Biochemist: The target is the type 1 fimbrial protein from Yersinia: MNINMKKKLIVTSLLAASVFASAANAANGSINVTGKIVASPCEIDTTKTTATVDLGNINLNKKDTIPAEKDITISLKNCPFTSKTATVKFNGTADGENFKLEGGAKGYVLQLIDTDGTTPIKFDKNAIALNMTGQPAHDLKYKVKFLKTGIKVADFEAASKSTGEVTATVNYEVTFN

The starting minibinder is: MRVVAEREPGGFAIVAYLEDGEAVRFFFMEELPEDPEPALRRLRRAARRFAEEVERERAEEAR

A model of the two together, with the target as the first chain:
Amino acid sequence: MNINMKKKLIVTSLLAASVFASAANAANGSINVTGKIVASPCEIDTTKTTATVDLGNINLNKKDTIPAEKDITISLKNCPFTSKTATVKFNGTADGENFKLEGGAKGYVLQLIDTDGTTPIKFDKNAIALNMTGQPAHDLKYKVKFLKTGIKVADFEAASKSTGEVTATVNYEVTFN
Amino acid sequence: MRVVAEREPGGFAIVAYLEDGEAVRFFFMEELPEDPEPALRRLRRAARRFAEEVERERAEEAR
């Protein structure tokens, strides 16, 4: 799973230079220390952010068996007190307004549900913005599930086996304002 | 092996019943054409091919 983060602010680190003077009766030297203190956007807390999810199995032998939805979390830390909103956008490979599954789960797509627990997140469209009220850490909790779409008739004869392992790669992008 | 079509809300399924009593279901959430039989025959034929592959794989696993 690749984590892509596009941001409008870049952390600038302090840079220090050292001059090493040597030998007896050697020359004098000076050491210049320069830097800049800047406010930075939030960081992704990778220890609390979901990297993988196992949604369970779809059983094609049984009618109407879709596994329960699962939670995913994007966790933010070290947020400056000046932060106002964070907005998330999900992308990867589209399947309509949803996310494409690869492998054996023909007739299904991956659907993401926004932090309100009900609103579908559309491919490459903004999710509900998080208001950041001066707190240094925030968790954005989404849901992910299979959505039944049906096999395309035109594709069925050419389709590979409808069973087997499925995967999806969903990338996210957090924009701070 | 028996392959049938079943109507479902929002679409239809092609169901292949395997010899061990299990079934493999293929869901199509589309409208069928006004004369659906040519399409259904093609879909049943394709579903049979997939189901025969599943039976072959199960026979190999049982060895």

Structural biologist: Every structure and outcome here is predicted, and none has been measured.

Biochemist: What does Glu22→Tyr/Phe28→Trp/Glu30→Tyr do for the binder?

Structural biologist: It comes out behind the starting design in the prediction. Positions 22 and 28 lie in the binder's third strand, and 30 in the following loop. Neither design docks reliably, so contacts cannot explain the difference.

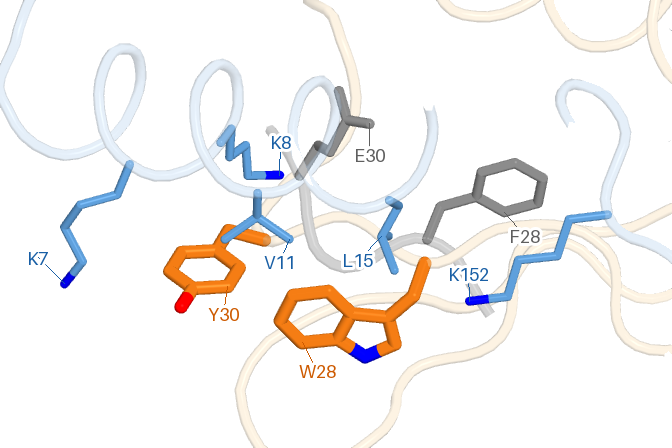
Phe28→Trp/Glu30→Tyr, with old side chains gray, new ones orange, and target residues including Lys7, Val11 and Lys152 blue. Each close-up shows one of several predicted models, with close polar atoms joined by dashes; the text counts only contacts that most of the models share.

Biochemist: And Met29→Asn/Glu30→Arg, both in that loop?

Structural biologist: This variant also comes out behind, so the starting design stays. The loop becomes more polar and more positive, but there is still no dependable complex to interpret.

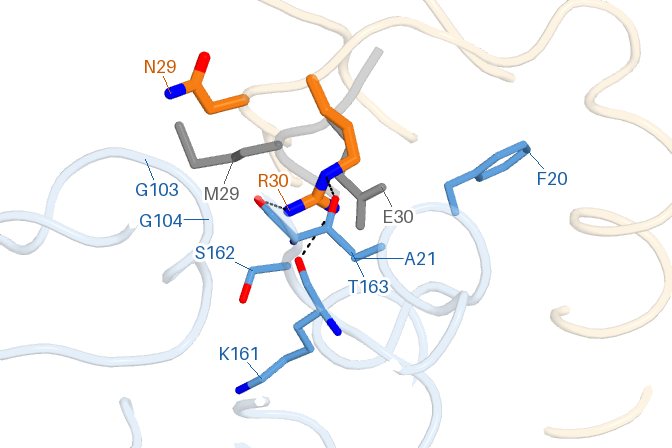
Met29→Asn/Glu30→Arg, with target residues including Phe20, Lys161 and Thr163.

Biochemist: What about Arg25→Asp/Phe27→Tyr in the third strand?

Structural biologist: That comes out ahead in the prediction and becomes the best design so far. The binder now has a defined placement, with backbone hydrogen bonds from its Asp25 to target Asn61 and from its Tyr27 to target Ile151. Asp25 also rests against target Lys63 and forms a salt bridge with Lys148, while Tyr27 lies along target Lys148, Thr149 and Gly150. An acid probably suits these lysines better than arginine does, though the substitutions arrive together and neither can take sole credit.

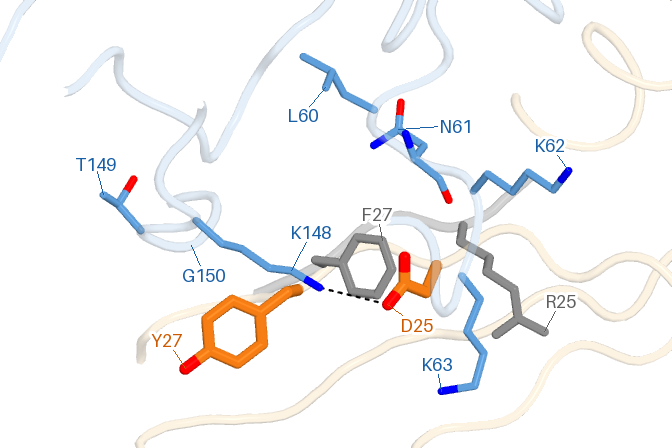
Arg25→Asp/Phe27→Tyr, with target residues including Asn61, Lys63 and Lys148.

Biochemist: Keeping those, how does Ala46→Leu in the helix fare?

Structural biologist: It falls behind and is dropped. Alanine already touches target Phe156, and leucine reaches Glu157 too. However, the binder shifts, and its Glu22 loses contact with target Lys62. That rearrangement may cost more than the added packing provides.

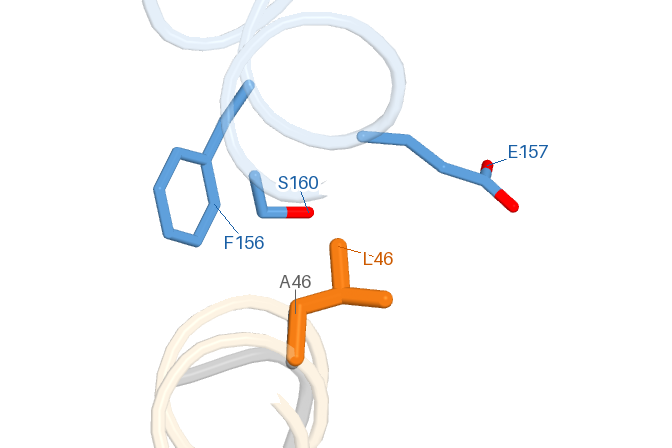
Ala46→Leu, with target Phe156, Glu157 and Ser160.

Biochemist: Farther along the helix, what about Val54→Tyr?

Structural biologist: The prediction puts it ahead, so it carries forward. Valine only grazes target Thr163, whereas tyrosine sits against both Thr163 and Asn59, suggesting that the larger side chain spans a gap. Binder Glu57 also gains a salt bridge with target Lys161.

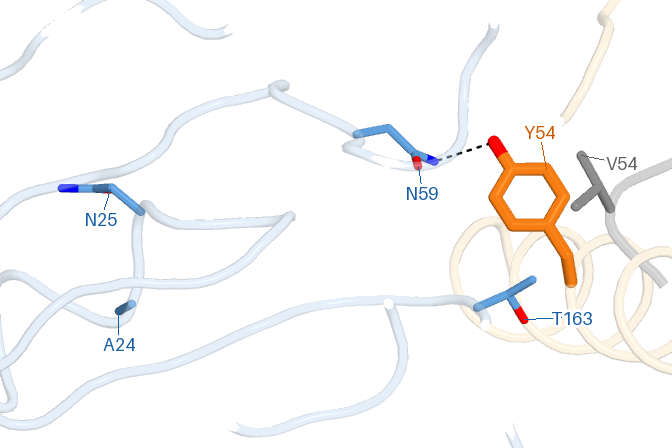
Val54→Tyr, with target residues including Asn59 and Thr163.

Biochemist: And Phe28→Tyr, back in the third strand?

Structural biologist: That comes out far behind. Phe28 nestles against target Ile151, Val153 and Phe156, and with tyrosine the binder no longer docks convincingly. The added hydroxyl is probably costly to bury in such a hydrophobic patch, so phenylalanine remains.

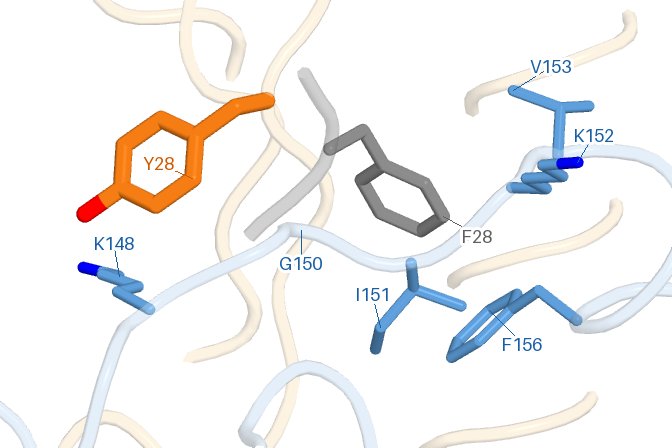
Phe28→Tyr, with target residues including Ile151, Val153 and Phe156.

Biochemist: What happens with Glu6→Asp in the first strand?

Structural biologist: It lands behind the best design so far. Glutamate just brushes target Lys63, and aspartate keeps no consistent contact. The charge is unchanged, so the shorter reach may be what matters.

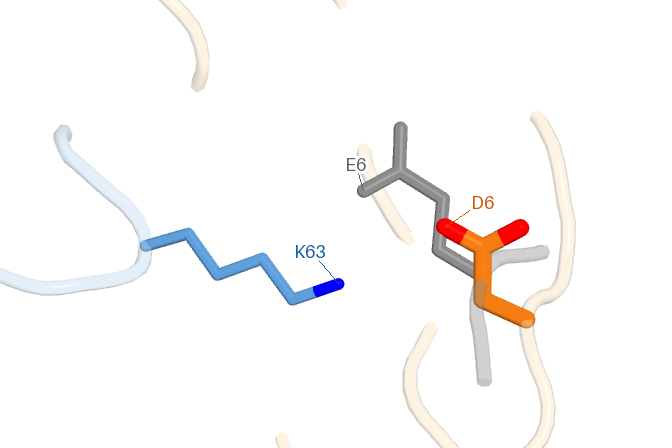
Glu6→Asp, with target Lys63.

Biochemist: How about Val24→Tyr/Ala46→Leu/Glu60→Arg, across the third strand and helix?

Structural biologist: Together they come out ahead, and all three are kept. Val24 touches target Asn61, while Tyr24 lies against Asn59 and Lys62. Leu46 again adds target Glu157 to its Phe156 contact, and position 60 has no lasting partner either way. Elsewhere, binder Asp25 gains a salt bridge with target Lys63, and binder Phe50 trades target Ser160 and Ser162 for Lys106. Since Leu46 alone falls behind in an earlier background, the gain may come from the other substitutions or from the combination.

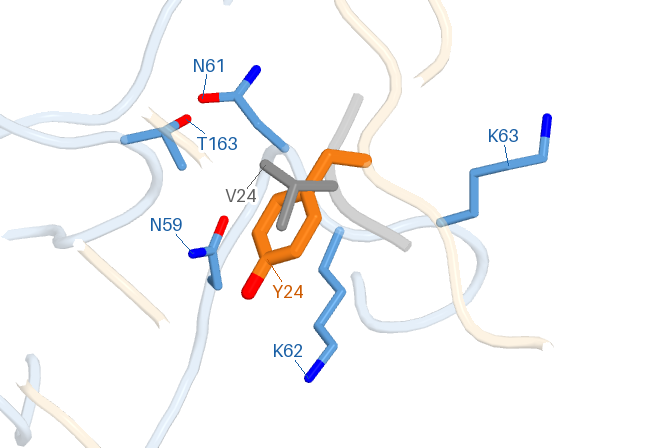
Val24→Tyr, with target residues including Asn59, Asn61 and Lys62.

Biochemist: What does Met29→Asp do in the loop?

Structural biologist: It comes out far behind in the prediction. Methionine only skims target Thr149 and Ile151, while aspartate makes a backbone hydrogen bond with Ile151 and a salt bridge with Lys152. But binder Glu22 and Phe50 lose their packing against target Lys62 and Lys106, respectively, and Asp25 loses its bridge to target Lys63. Those losses may outweigh the local gains.

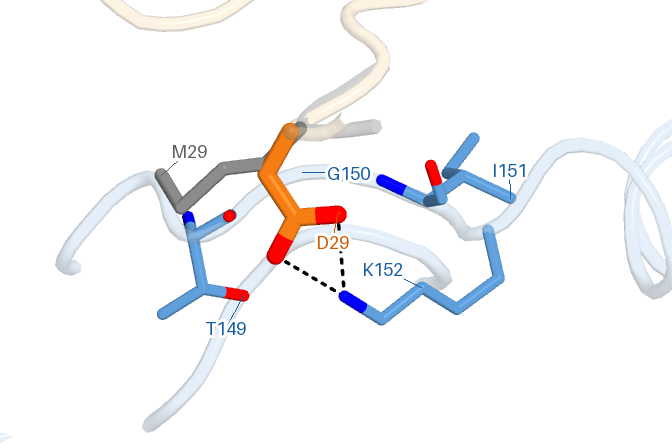
Met29→Asp, with target Thr149, Gly150, Ile151 and Lys152.

Biochemist: And Glu22→Trp/Leu46→Trp, in the third strand and helix?

Structural biologist: This pair ends up far behind, with no trustworthy placement. It removes the salt bridge from binder Glu22 to target Lys62 and puts a bulky ring where leucine fits against target Phe156 and Glu157. Lost charge pairing, crowding or both could be responsible.

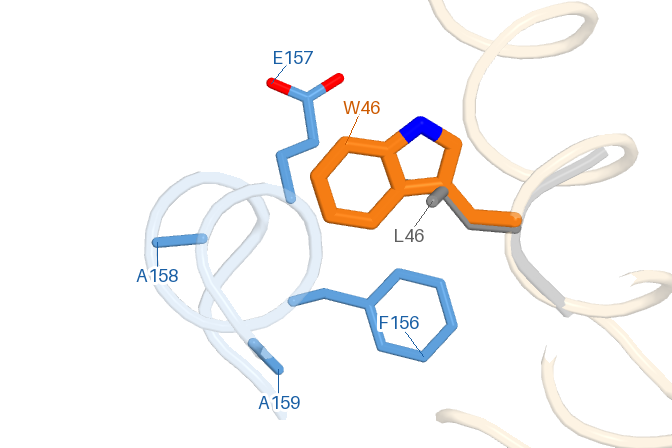
Leu46→Trp, with target Phe156, Glu157, Ala158 and Ala159.

Biochemist: What about Phe28→Trp/Arg58→Leu?

Structural biologist: The prediction places it far behind, and the docking becomes uncertain. Replacing Arg58 in the helix removes a positive charge near target Lys62, which should ease repulsion. Tryptophan, though, may be too large for Phe28's place against target Ile151, Val153 and Phe156. This variant cannot separate the two effects.

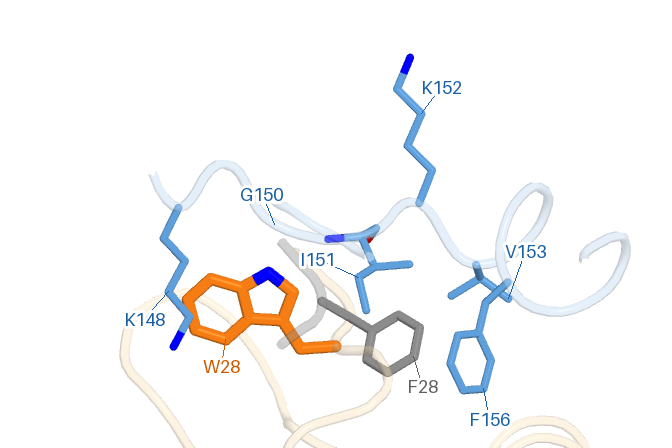
Phe28→Trp, with target residues including Ile151, Val153 and Phe156.

Biochemist: How does Ala39→Ile in the helix compare?

Structural biologist: It comes out far behind. Alanine has no regular contact, and isoleucine reaches target Val153. Meanwhile, binder Asp25 loses its bridge to target Lys63, and binder Phe26 and Phe50 leave target Ile151 and Lys106, respectively. The extra bulk may disturb the fit elsewhere.

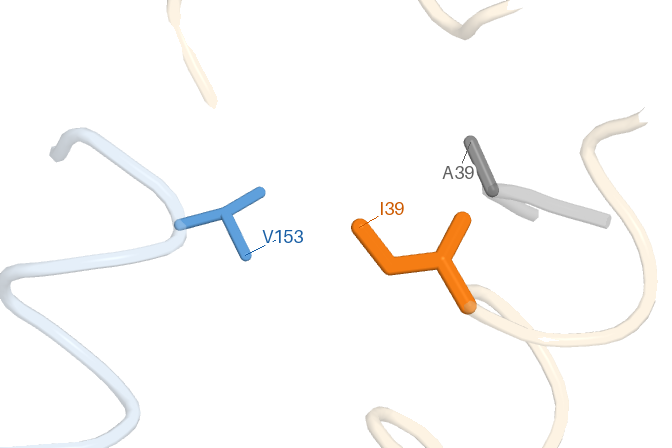
Ala39→Ile, with target Val153.

Biochemist: And Val15→Ile in the second strand?

Structural biologist: That one comes out ahead and is the new best design so far. Valine has a glancing contact with target Lys63, and isoleucine has none that persists. Binder Phe50 regains target Ser162, while binder Glu30 loses target Lys152. The contacts don't clearly explain the improvement.

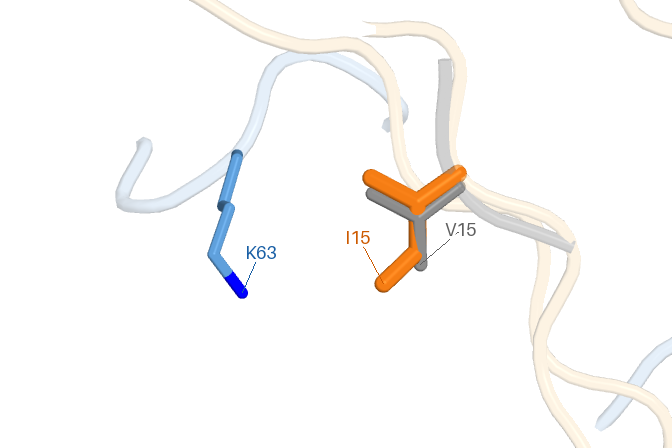
Val15→Ile, with target Lys63.

Biochemist: What does Asp25→Asn do in the third strand?

Structural biologist: It puts the variant far behind in the prediction. Asparagine keeps the backbone hydrogen bond with target Asn61 and still touches Lys63, but the salt bridge is gone. Binder Tyr24 also loses target Asn61, and binder Tyr54 and Glu57 lose target Gly164. With side chains so similar in size, the likely lesson is that the negative charge matters.

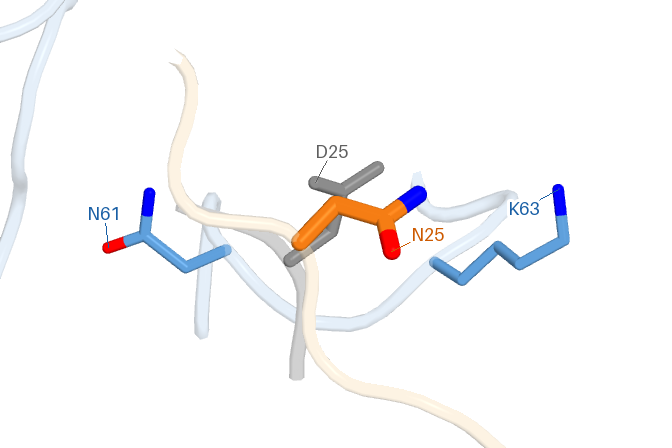
Asp25→Asn, with target Asn61 and Lys63.

Biochemist: How about Leu43→Phe in the helix?

Structural biologist: Phenylalanine comes out far behind. Leucine fits against target Val153, Phe156 and Glu157, and the variant has no reliable docking. Both residues are hydrophobic, so the ring's size or shape is the probable difficulty.

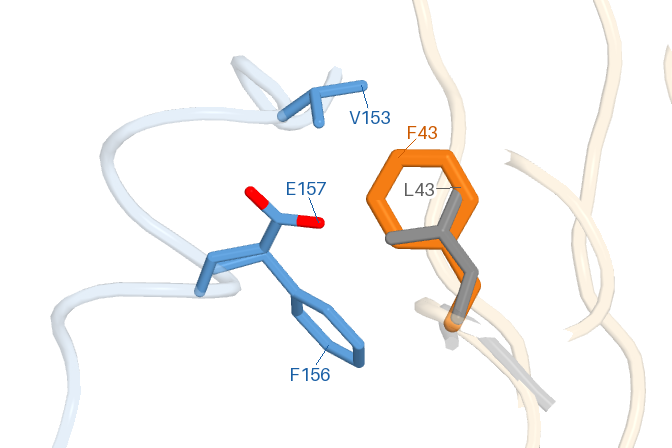
Leu43→Phe, with target Val153, Phe156 and Glu157.

Biochemist: And Arg49→Leu, also in the helix?

Structural biologist: It comes out behind, so arginine stays. Arg49 lightly touches target Ala159 and Ser160, while leucine makes no sustained contact. Binder Glu22 gains a salt bridge with target Lys62, but binder Phe50 loses target Ser162. These mixed changes leave the cause unclear.

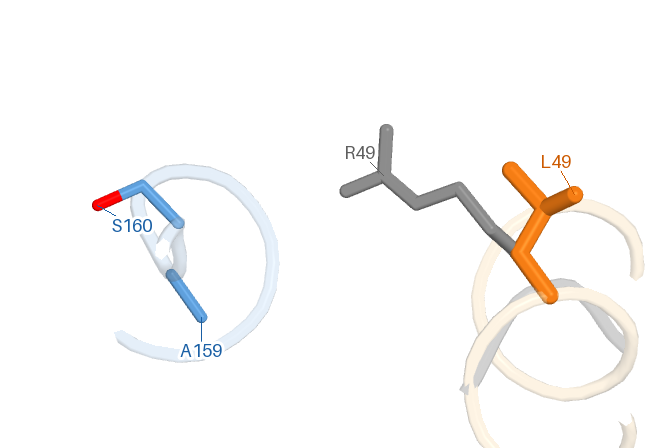
Arg49→Leu, with target Ala159 and Ser160.

Biochemist: Which design is best overall?

Structural biologist: The one carrying Val15→Ile/Val24→Tyr/Arg25→Asp/Phe27→Tyr/Ala46→Leu/Val54→Tyr/Glu60→Arg. It comes out far ahead of the start, with a confidently predicted interface. Its sequence is: MRVVAEREPGGFAIIAYLEDGEAYDFYFMEELPEDPEPALRRLRRLARRFAEEYERERAREAR

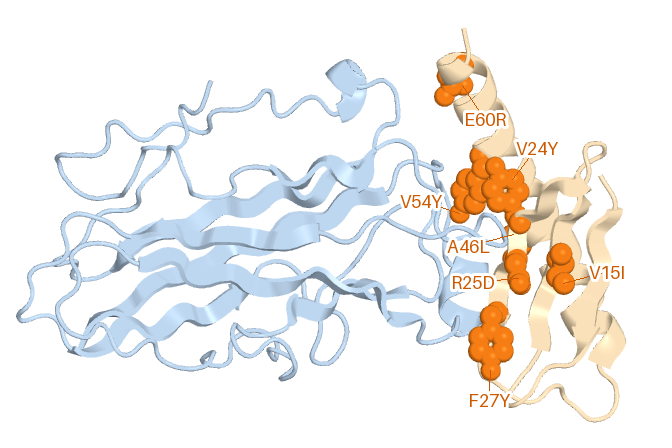
The final complex, with the target pale blue, the binder pale orange, and side chains that differ from the start as orange spheres.

Biochemist: So what does this target want from a binder?

Structural biologist: The predictions favor a third strand whose backbone, at Ala23, Asp25 and Tyr27, hydrogen-bonds to target Lys63, Asn61 and Ile151, respectively. They favor a negative charge at binder position 25, beside target Lys63, and a hydrophobic cluster of binder Phe26, Phe28, Leu43, Leu46 and Phe50 around target Phe156. Tyrosine suits binder position 54, near target Asn59 and Thr163, and possibly 24 as well.

They argue against neutralizing Asp25, adding a hydroxyl at 28, or adding bulk at 39 and 43. Tryptophan at 28 or 46 also looks unfavorable, though it appears only alongside other substitutions. Above all, they disfavor gaining a local contact at the expense of the existing charge pairing and hydrophobic fit.